Target, U3 small nucleolar ribonucleoprotein protein IMP3 from Alveolata: MRQLKYHEQKLLKKVNLYSWKREYNERETKIARRYYIQDREDYVKYNRLCGYITKLVSGLRKLDPNDEFRIKATSELLNKLYHMGVISSRMSLEVIEHLPASAFCRRRLAVVLVQLKFCPDLKDAVTFIEQGHIRIGPNVIYDPAYHVSRDIEDFITWSQGSKIKRAIDKFNNTLDDFELLGN

Starting design, a 72-residue minibinder: QDEEEDEEEQEKKKKKLQKLLKFIIEFLLKILDGGGDDDDEDAFEFIIELILEALDDRDEEFDEDEREERQQ

Here is the predicted structure of the unmutated complex.
């Protein structure tokens, strides 16, 4: 049975933990249903990232719009989020000032498969991923929560060729594993 | 003449804000790049909350009263 230390409890009080968790759980459930999220902690992480981004934008706005640091930091942040596929525009801080957690949810591999028309719905997409039918480049990805950046999106394919090639290799190779030959 | 200390204090706060923002940006970009280990994630969350708290030390109150109201 683990308890928080005194200083940890004081830090949690400053975050207003109890009321934040209740409203958070309602939104968490709504998002988890919409995007078929298996691990509720994923929404927690997305929402925290969005909160951090919102506070960072608030801090950047306190600086002069012509400040060299503000301009550089804004560009780096927007470019990074754009390449992750979380935003569709890099025009200004307003794009990310109120970034919703759903922007991250939409980049989950299962959701991208539905968007790309690999699967008709999210339940099938998650099942296909977990069964190893989806690969990105040379690697089979088993995690439906895998984050798909803009660069990786073009390399998503079916692993059917690998499945067929593996079966052919098993048949041609003298594998000692009777499981492979017996069934 | 009595405002010279205010200008020096404001410049000092601006430099502090820039340093904190730079640290947070580098930290956030690392989180976005790596995803990180679960152990690193806990350390990141603690450090980020301390830094965000420092950014909010402009004497604005946090919503601790809201938490107490909801603890009925």
């Amino acid at each position: 049975m683990r308890q928080l230390k005194y200083h940890e409890q004081k830090l949690l009080k400053k975050v207003n933990l109890y009321s934040w968790k209740r409203e958070y759980n309602e939104r968490e459930t709504k998002i988890a249903r919409r995007y078929y999220i298996q691990d509720r902690e994923d929404y927690v992480k997305y929402n925290r990232l969005c909160g951090y981004i919102t506070k960072l934008v608030s801090g950047l706005r306190k600086l002069d719009p012509n400040d060299e640091f503000r301009i550089k930091a804004t560009s780096e942040l927007l470019n990074k989020l754009y390449h992750m596929g979380v935003i569709s525009s890099r025009m200004s801080l307003e794009v990310i000032e109120h970034l919703p957690a759903s922007a991250f949810c939409r980049r989950r591999l299962a959701v991208v498969l539905v968007q790309l028309k690999f699967c008709p719905d999210l339940k099938d997409a998650v099942t296909f991923i977990e069964q190893g039918h989806i690969r990105i480049g040379p690697n089979v990805i088993y995690d439906p929560a895998y984050h798909v950046s803009r660069d990786i999106e073009d390399f998503i394919t079916w692993s059917q060729g690998s499945k067929i090639k593996r079966a052919i290799d098993k048949f041609n190779n003298t594998l000692d594993d009777f499981e492979l030959l017996g069934n | 003449q009595d405002e010279e200390e205010d200008e020096e204090e404001q410049e000092k706060k601006k430099k502090k804000l820039q340093k904190l923002l730079k640290f947070i940006i580098e930290f956030l970009l690392k989180i976005l790049d790596g995803g990180g280990d679960d152990d690193d994630e806990d350390a990141f969350e603690f450090i980020i909350e301390l830094i965000l708290e420092a950014l909010d030390d402009r004497d604005e109150e946090f919503d601790e009263d809201e938490r107490e109201e909801r603890q009925q």

The site is mostly helical, with nonpolar target residues such as Leu56, Leu60 and Phe69 among charged ones such as Arg48, Asp67 and Lys80. The binder meets it with two helices. All structures and binding outcomes here are computed, not measured. Each mutant is made from, and compared with, the incumbent, the best design so far.

## Mutant 1

Problem: What do E41G, L50V, L55V and F62I do in helix 2?

Solution: Predicted affinity is about level, and the starting design stays. The original residues touch the target faintly at most. The mutant's placement is too uncertain to interpret.

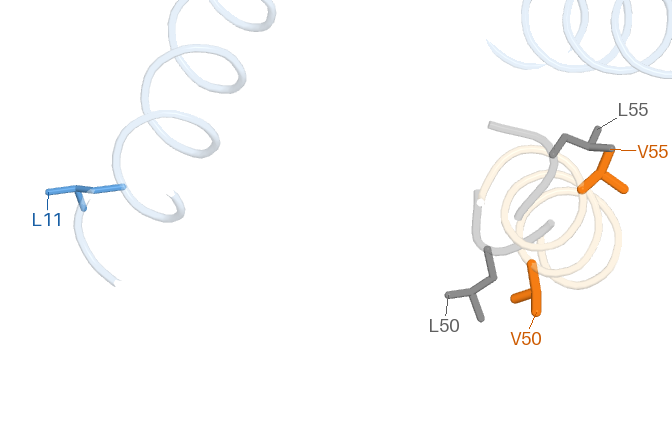
L55V and L50V with target Leu11; close-ups show old side chains gray, new ones orange and target residues blue. Only one of the repeated predictions is pictured each time, with dashes for its possible hydrogen bonds; the discussion ignores those that don't recur across predictions.

## Mutant 2

Problem: How does L52F in helix 2 fare?

Solution: Predicted affinity increases, making this the incumbent. Leucine rests against target Lys55, while phenylalanine also reaches Leu56 as the binder shifts. The ring plausibly covers more nonpolar surface.

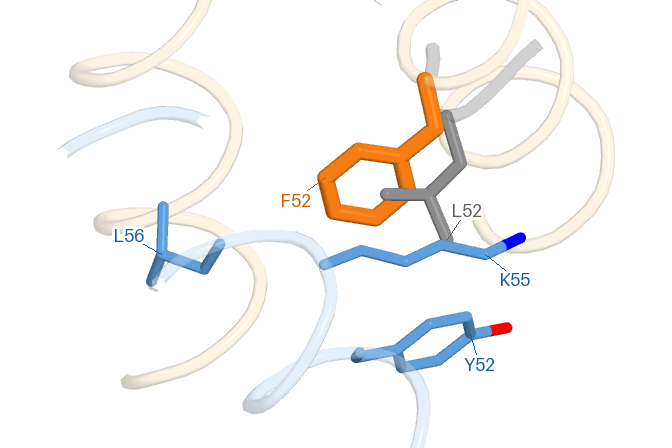
L52F with target Tyr52, Lys55 and Leu56.

## Mutant 3

Problem: Does Q18H in helix 1 matter?

Solution: The ranking hardly moves, so the incumbent stays. Histidine, like glutamine, hydrogen-bonds to target Asp67 and lies against Leu63 and Phe69, suggesting that either polar side chain serves.

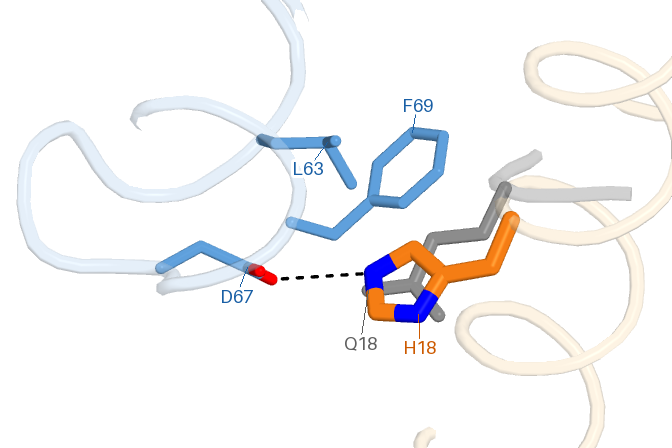
Q18H with target Leu63, Asp67 and Phe69.

## Mutant 4

Problem: What follows from L17I in helix 1, E45D and E49M in helix 2, and Q72K at the tail?

Solution: The mutant is predicted to bind more weakly and is dropped. Binder Glu45 had paired with target Arg48 and hydrogen-bonded to Tyr52. Shorter aspartate may reach them less well, but no reliable pose emerges to check this.

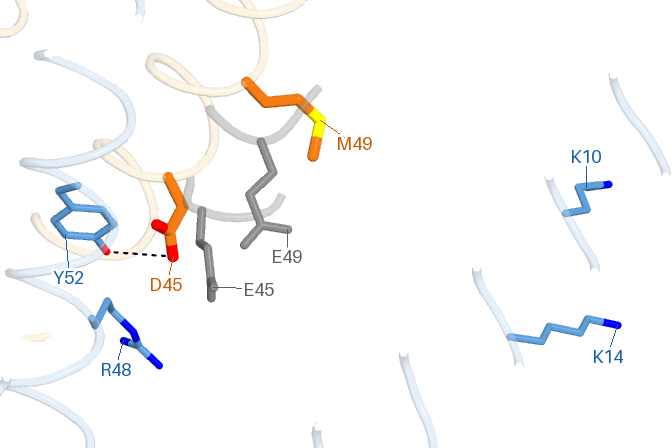
E45D and E49M with target Lys10, Lys14, Arg48 and Tyr52.

## Mutant 5

Problem: How does L29M in helix 1 fare with F52I, F62A and E64R in helix 2?

Solution: It ties in silico and is not kept. Binder Met29 adds target Leu77 to its neighbours Glu76 and Lys80, while binder Ile52 lets go of target Leu56. These changes may cancel. The other substitutions make no lasting contact.

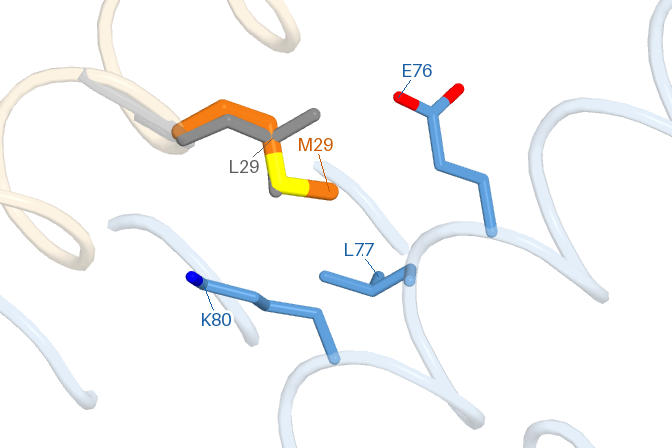
L29M with target Glu76, Leu77 and Lys80.

## Mutant 6

Problem: What happens with D6L, K14R and K22A in helix 1 and E45M in helix 2?

Solution: Predicted affinity increases greatly, and this mutant takes over. Binder Met45 lies against target Lys45, Arg48, Leu49 and Tyr52, while binder Glu49 inherits Glu45's salt bridge and hydrogen bond. Packing thus seems to be added without sacrificing polar links.

Binder Arg14 keeps lysine's bridge to target Asp67 and adds Leu63. Binder Ala22 still meets target Phe69, and binder Leu6 has no stable contact. No substitution can be credited alone.

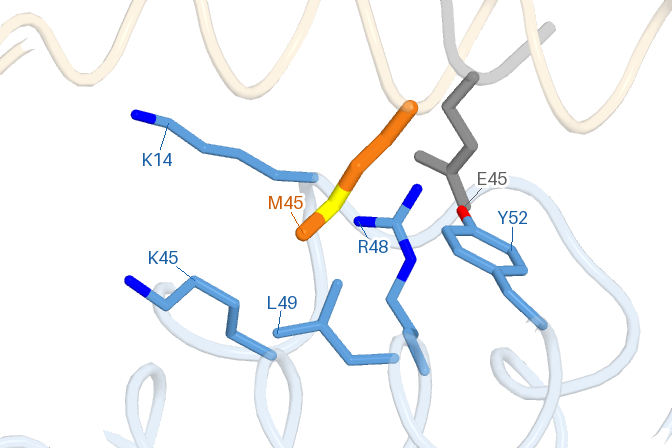
E45M with target Lys45, Arg48, Leu49 and Tyr52.

## Mutant 7

Problem: What do M45E, D59L, E68V and Q71A do in helix 2?

Solution: They are predicted to impair binding and are discarded. Binder Glu45 bridges to target Arg48 but lacks methionine's broad packing, the likeliest cost. Binder Leu59 newly touches target Lys62, and the other substitutions stay clear.

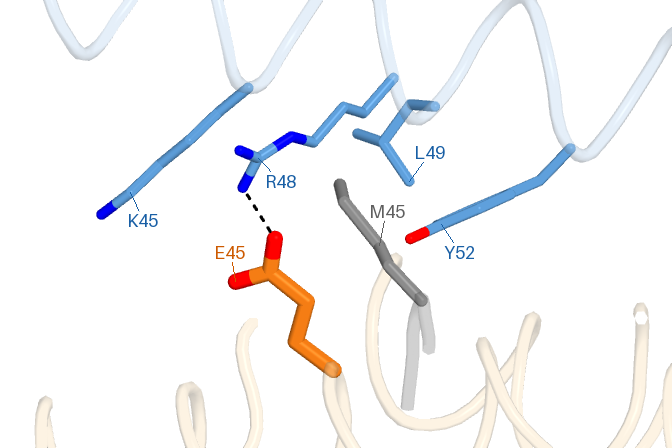
M45E with target Lys45, Arg48, Leu49 and Tyr52.

## Mutant 8

Problem: How does M45A alone in helix 2 compare?

Solution: Predicted affinity decreases sharply, so methionine stays. Alanine only grazes target Tyr52, the binder moves, and its Glu49 loses hold of target Arg48 and Tyr52. This isolated change suggests that the long side chain both packs and steadies neighbouring contacts.

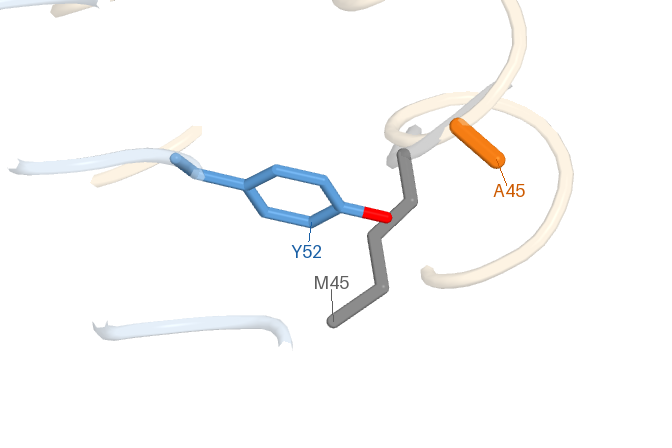
M45A with target Tyr52, the old binder laid onto the new pose.

## Mutant 9

Problem: What comes of Q18H, I24A and E26R in helix 1 with E60R in helix 2?

Solution: The mutant ranks higher and becomes the incumbent. Binder His18 keeps the hydrogen bond to target Asp67, and neither arginine makes a stable contact. Binder Ala24 largely vacates target Leu56, while binder Leu28 settles onto Ile53 and Leu56 of the target. The smaller residue may allow this repacking, though the cause is not isolated.

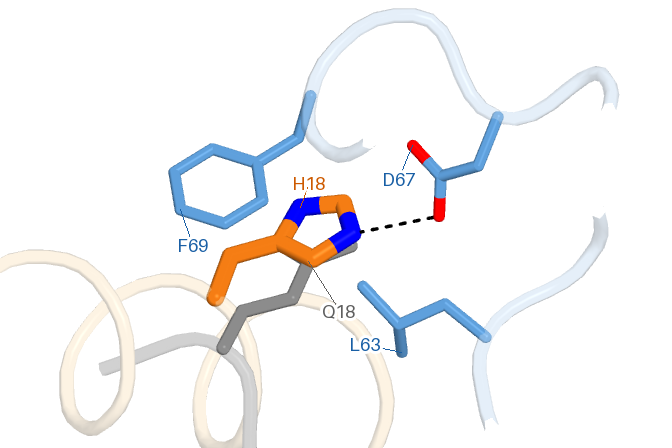
Q18H with target Leu63, Asp67 and Phe69.

## Mutant 10

Problem: How do A22Q and L29I in helix 1 fare with L55F and R58Q in helix 2?

Solution: Predicted binding is essentially unchanged, and the incumbent stands. Binder Gln22 still meets target Phe69, but binder Ile29 loses target Lys80. Binder Phe55 and Gln58 largely release target Lys62. New packing by helix 1 around target Gly59 and Leu63 may compensate.

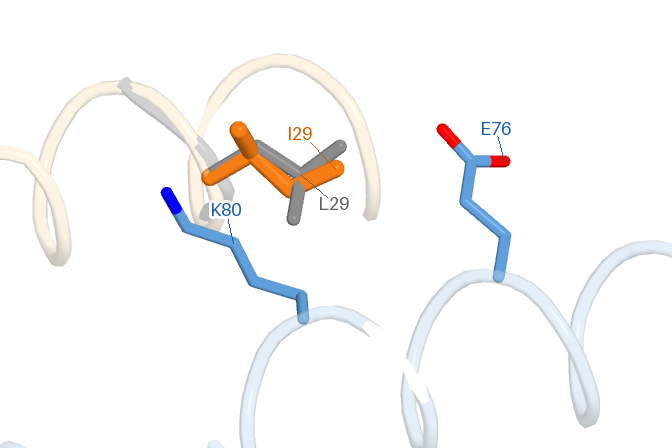
L29I with target Glu76 and Lys80.

## Mutant 11

Problem: What do A22I and L29V in helix 1 do alongside F44S and F52W in helix 2?

Solution: The mutant underperforms badly in silico and is dropped. Binder Ser44 gives up phenylalanine's packing on target Tyr52, binder Val29 loses target Glu76, and binder Ile22 keeps target Phe69. Binder Trp52 meets target Lys55 and Leu56, whereas phenylalanine had come to rest on Ser58 and Gly59. Tryptophan may be too bulky there, but the blame could be shared.

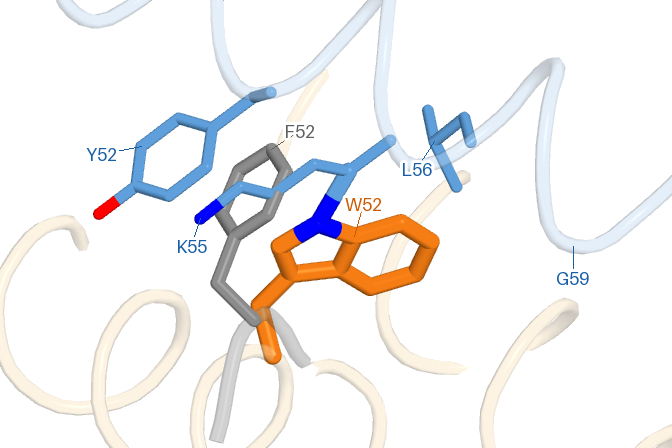
F52W with target Tyr52, Lys55, Leu56 and Gly59, the old binder laid onto the new pose.

## Mutant 12

Problem: What follows from L17R and L21P in helix 1 with E41F and I48T in helix 2?

Solution: Predicted affinity decreases steeply, and nothing is kept. The pose is unreliable, so only the old contacts offer clues. The replaced leucines and isoleucine covered target Leu56, Leu60, Leu63 and Phe69, and the glutamate paired with Arg48. Proline may also disrupt helix 1.

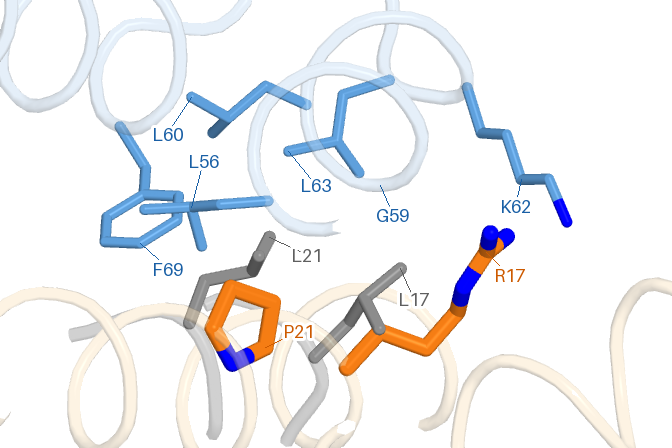
L21P and L17R with target Leu56, Leu60, Leu63 and Phe69.

## Mutant 13

Problem: How does I25T in helix 1 fare with E41L, F44L and R58P in helix 2?

Solution: It ranks far lower and is discarded. Binder Leu41 packs on target Leu49 and Tyr52 but cannot form glutamate's polar links to Arg48 and Tyr52. Binder Thr25 loses target Leu56, while binder Leu44 retains target Tyr52. Binder Pro58 drops the hydrogen bond to target Lys62's backbone. Since glutamine is tolerated there, helix distortion seems a likelier cost than that lost bond.

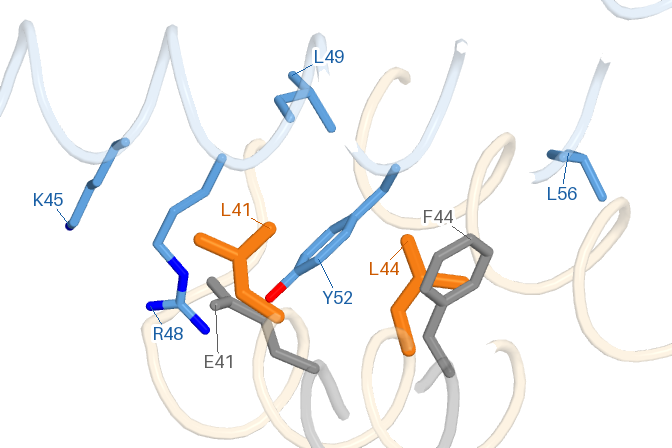
E41L and F44L with target Arg48, Leu49 and Tyr52.

## Mutant 14

Problem: Does K12R in helix 1 make a difference?

Solution: Predicted affinity holds steady, and lysine stays. Both side chains are positive, and neither engages the target.

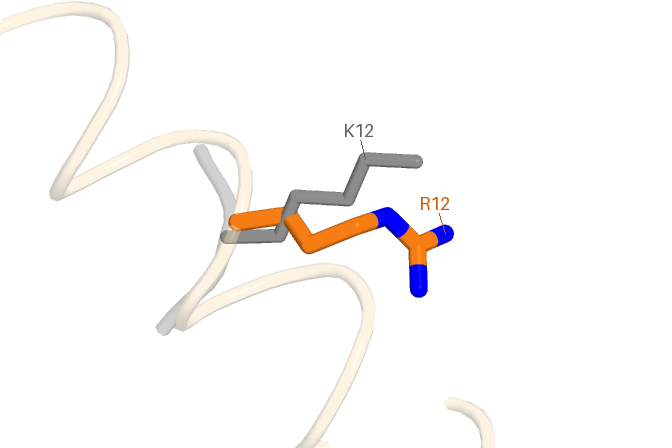
K12R, with no target residue near enough to draw.

## Mutant 15

Problem: What happens with L21E in helix 1 and F44V, F52H and L55Y in helix 2?

Solution: This mutant is predicted to bind much more weakly and is dropped. Binder Glu21 puts a charge against nonpolar target Leu60 and Phe69, which is probably costly. Binder His52 leaves target Ser58 and Gly59 for Lys55, and binder Val44 keeps target Tyr52. A new hydrogen bond from binder Tyr55 to target Gly59's backbone does not rescue the combination.

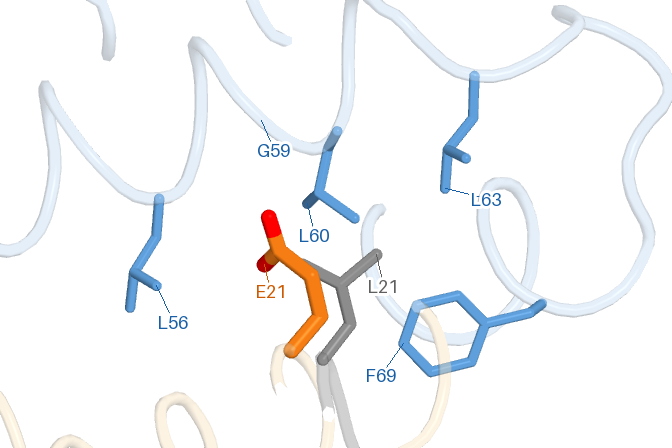
L21E with target Gly59, Leu60, Leu63 and Phe69.

## Mutant 16

Problem: How do Q10V, I25S and F27K in helix 1 fare with I47L in helix 2?

Solution: The mutant ranks about level and is not adopted. Binder Ser25 loses target Ala73 and only brushes Leu56, while the other substitutions lie outside the interface. The contacts do not clearly explain this tolerance, which cautions against blaming I25T for mutant 13.

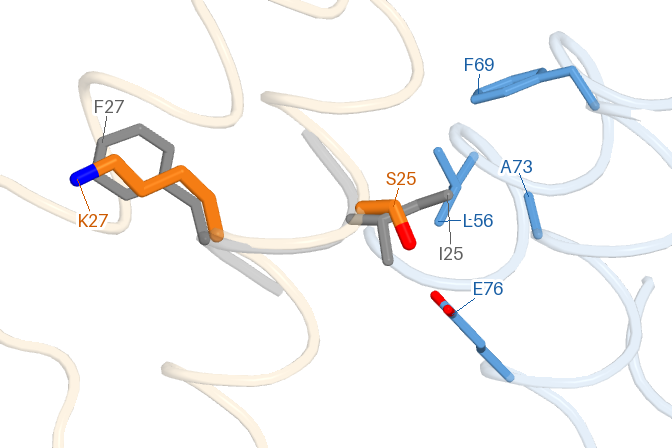
I25S and F27K with target Leu56, Phe69, Ala73 and Glu76.

## What the target wants

Mutant 9 is the overall best, ranking far above the start with a confidently predicted interface. It carries D6L, K14R, Q18H, K22A, I24A, E26R, E45M, L52F and E60R.

Final sequence: QDEEELEEEQEKKRKKLHKLLAFAIRFLLKILDGGGDDDDEDAFMFIIELIFEALDDRDREFDEDEREERQQ

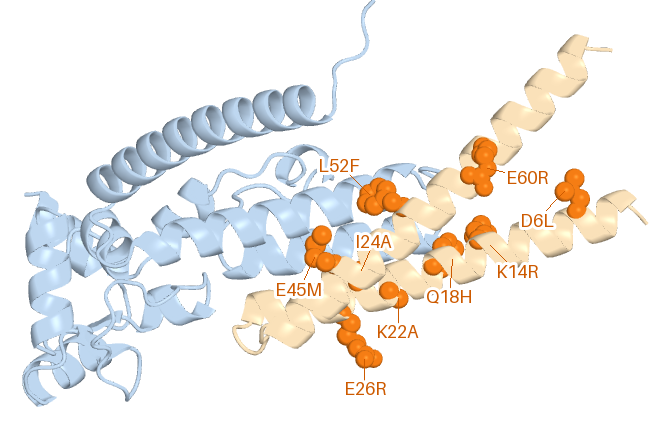
The final complex, target pale blue and binder pale orange, with side chains that differ from the start as orange spheres.

Single substitutions give the firmest evidence: the predictions favor phenylalanine over leucine at binder position 52, and methionine over alanine at 45. In the final pose, Phe52 covers target Ser58 and Gly59, and Met45 lies against target Tyr52 and Lys55.

Less directly, they favor nonpolar binder residues at 17, 21, 28, 32, 44 and 48, covering the target's leucines, Tyr52 and Phe69. Around these, the modelled interface pairs binder Arg14 and a hydrogen-bonding residue at 18 with target Asp67, binder Asp33 with target Lys80, and binder Glu41 with target Arg48. Binder positions 22, 25 and 29 tolerate some variation.

The predictions disfavor cutting back binder Met45. With less certainty, since these substitutions come in groups, they also disfavor charge at 21, tryptophan or histidine at 52, a nonpolar residue at 41, and proline in either helix.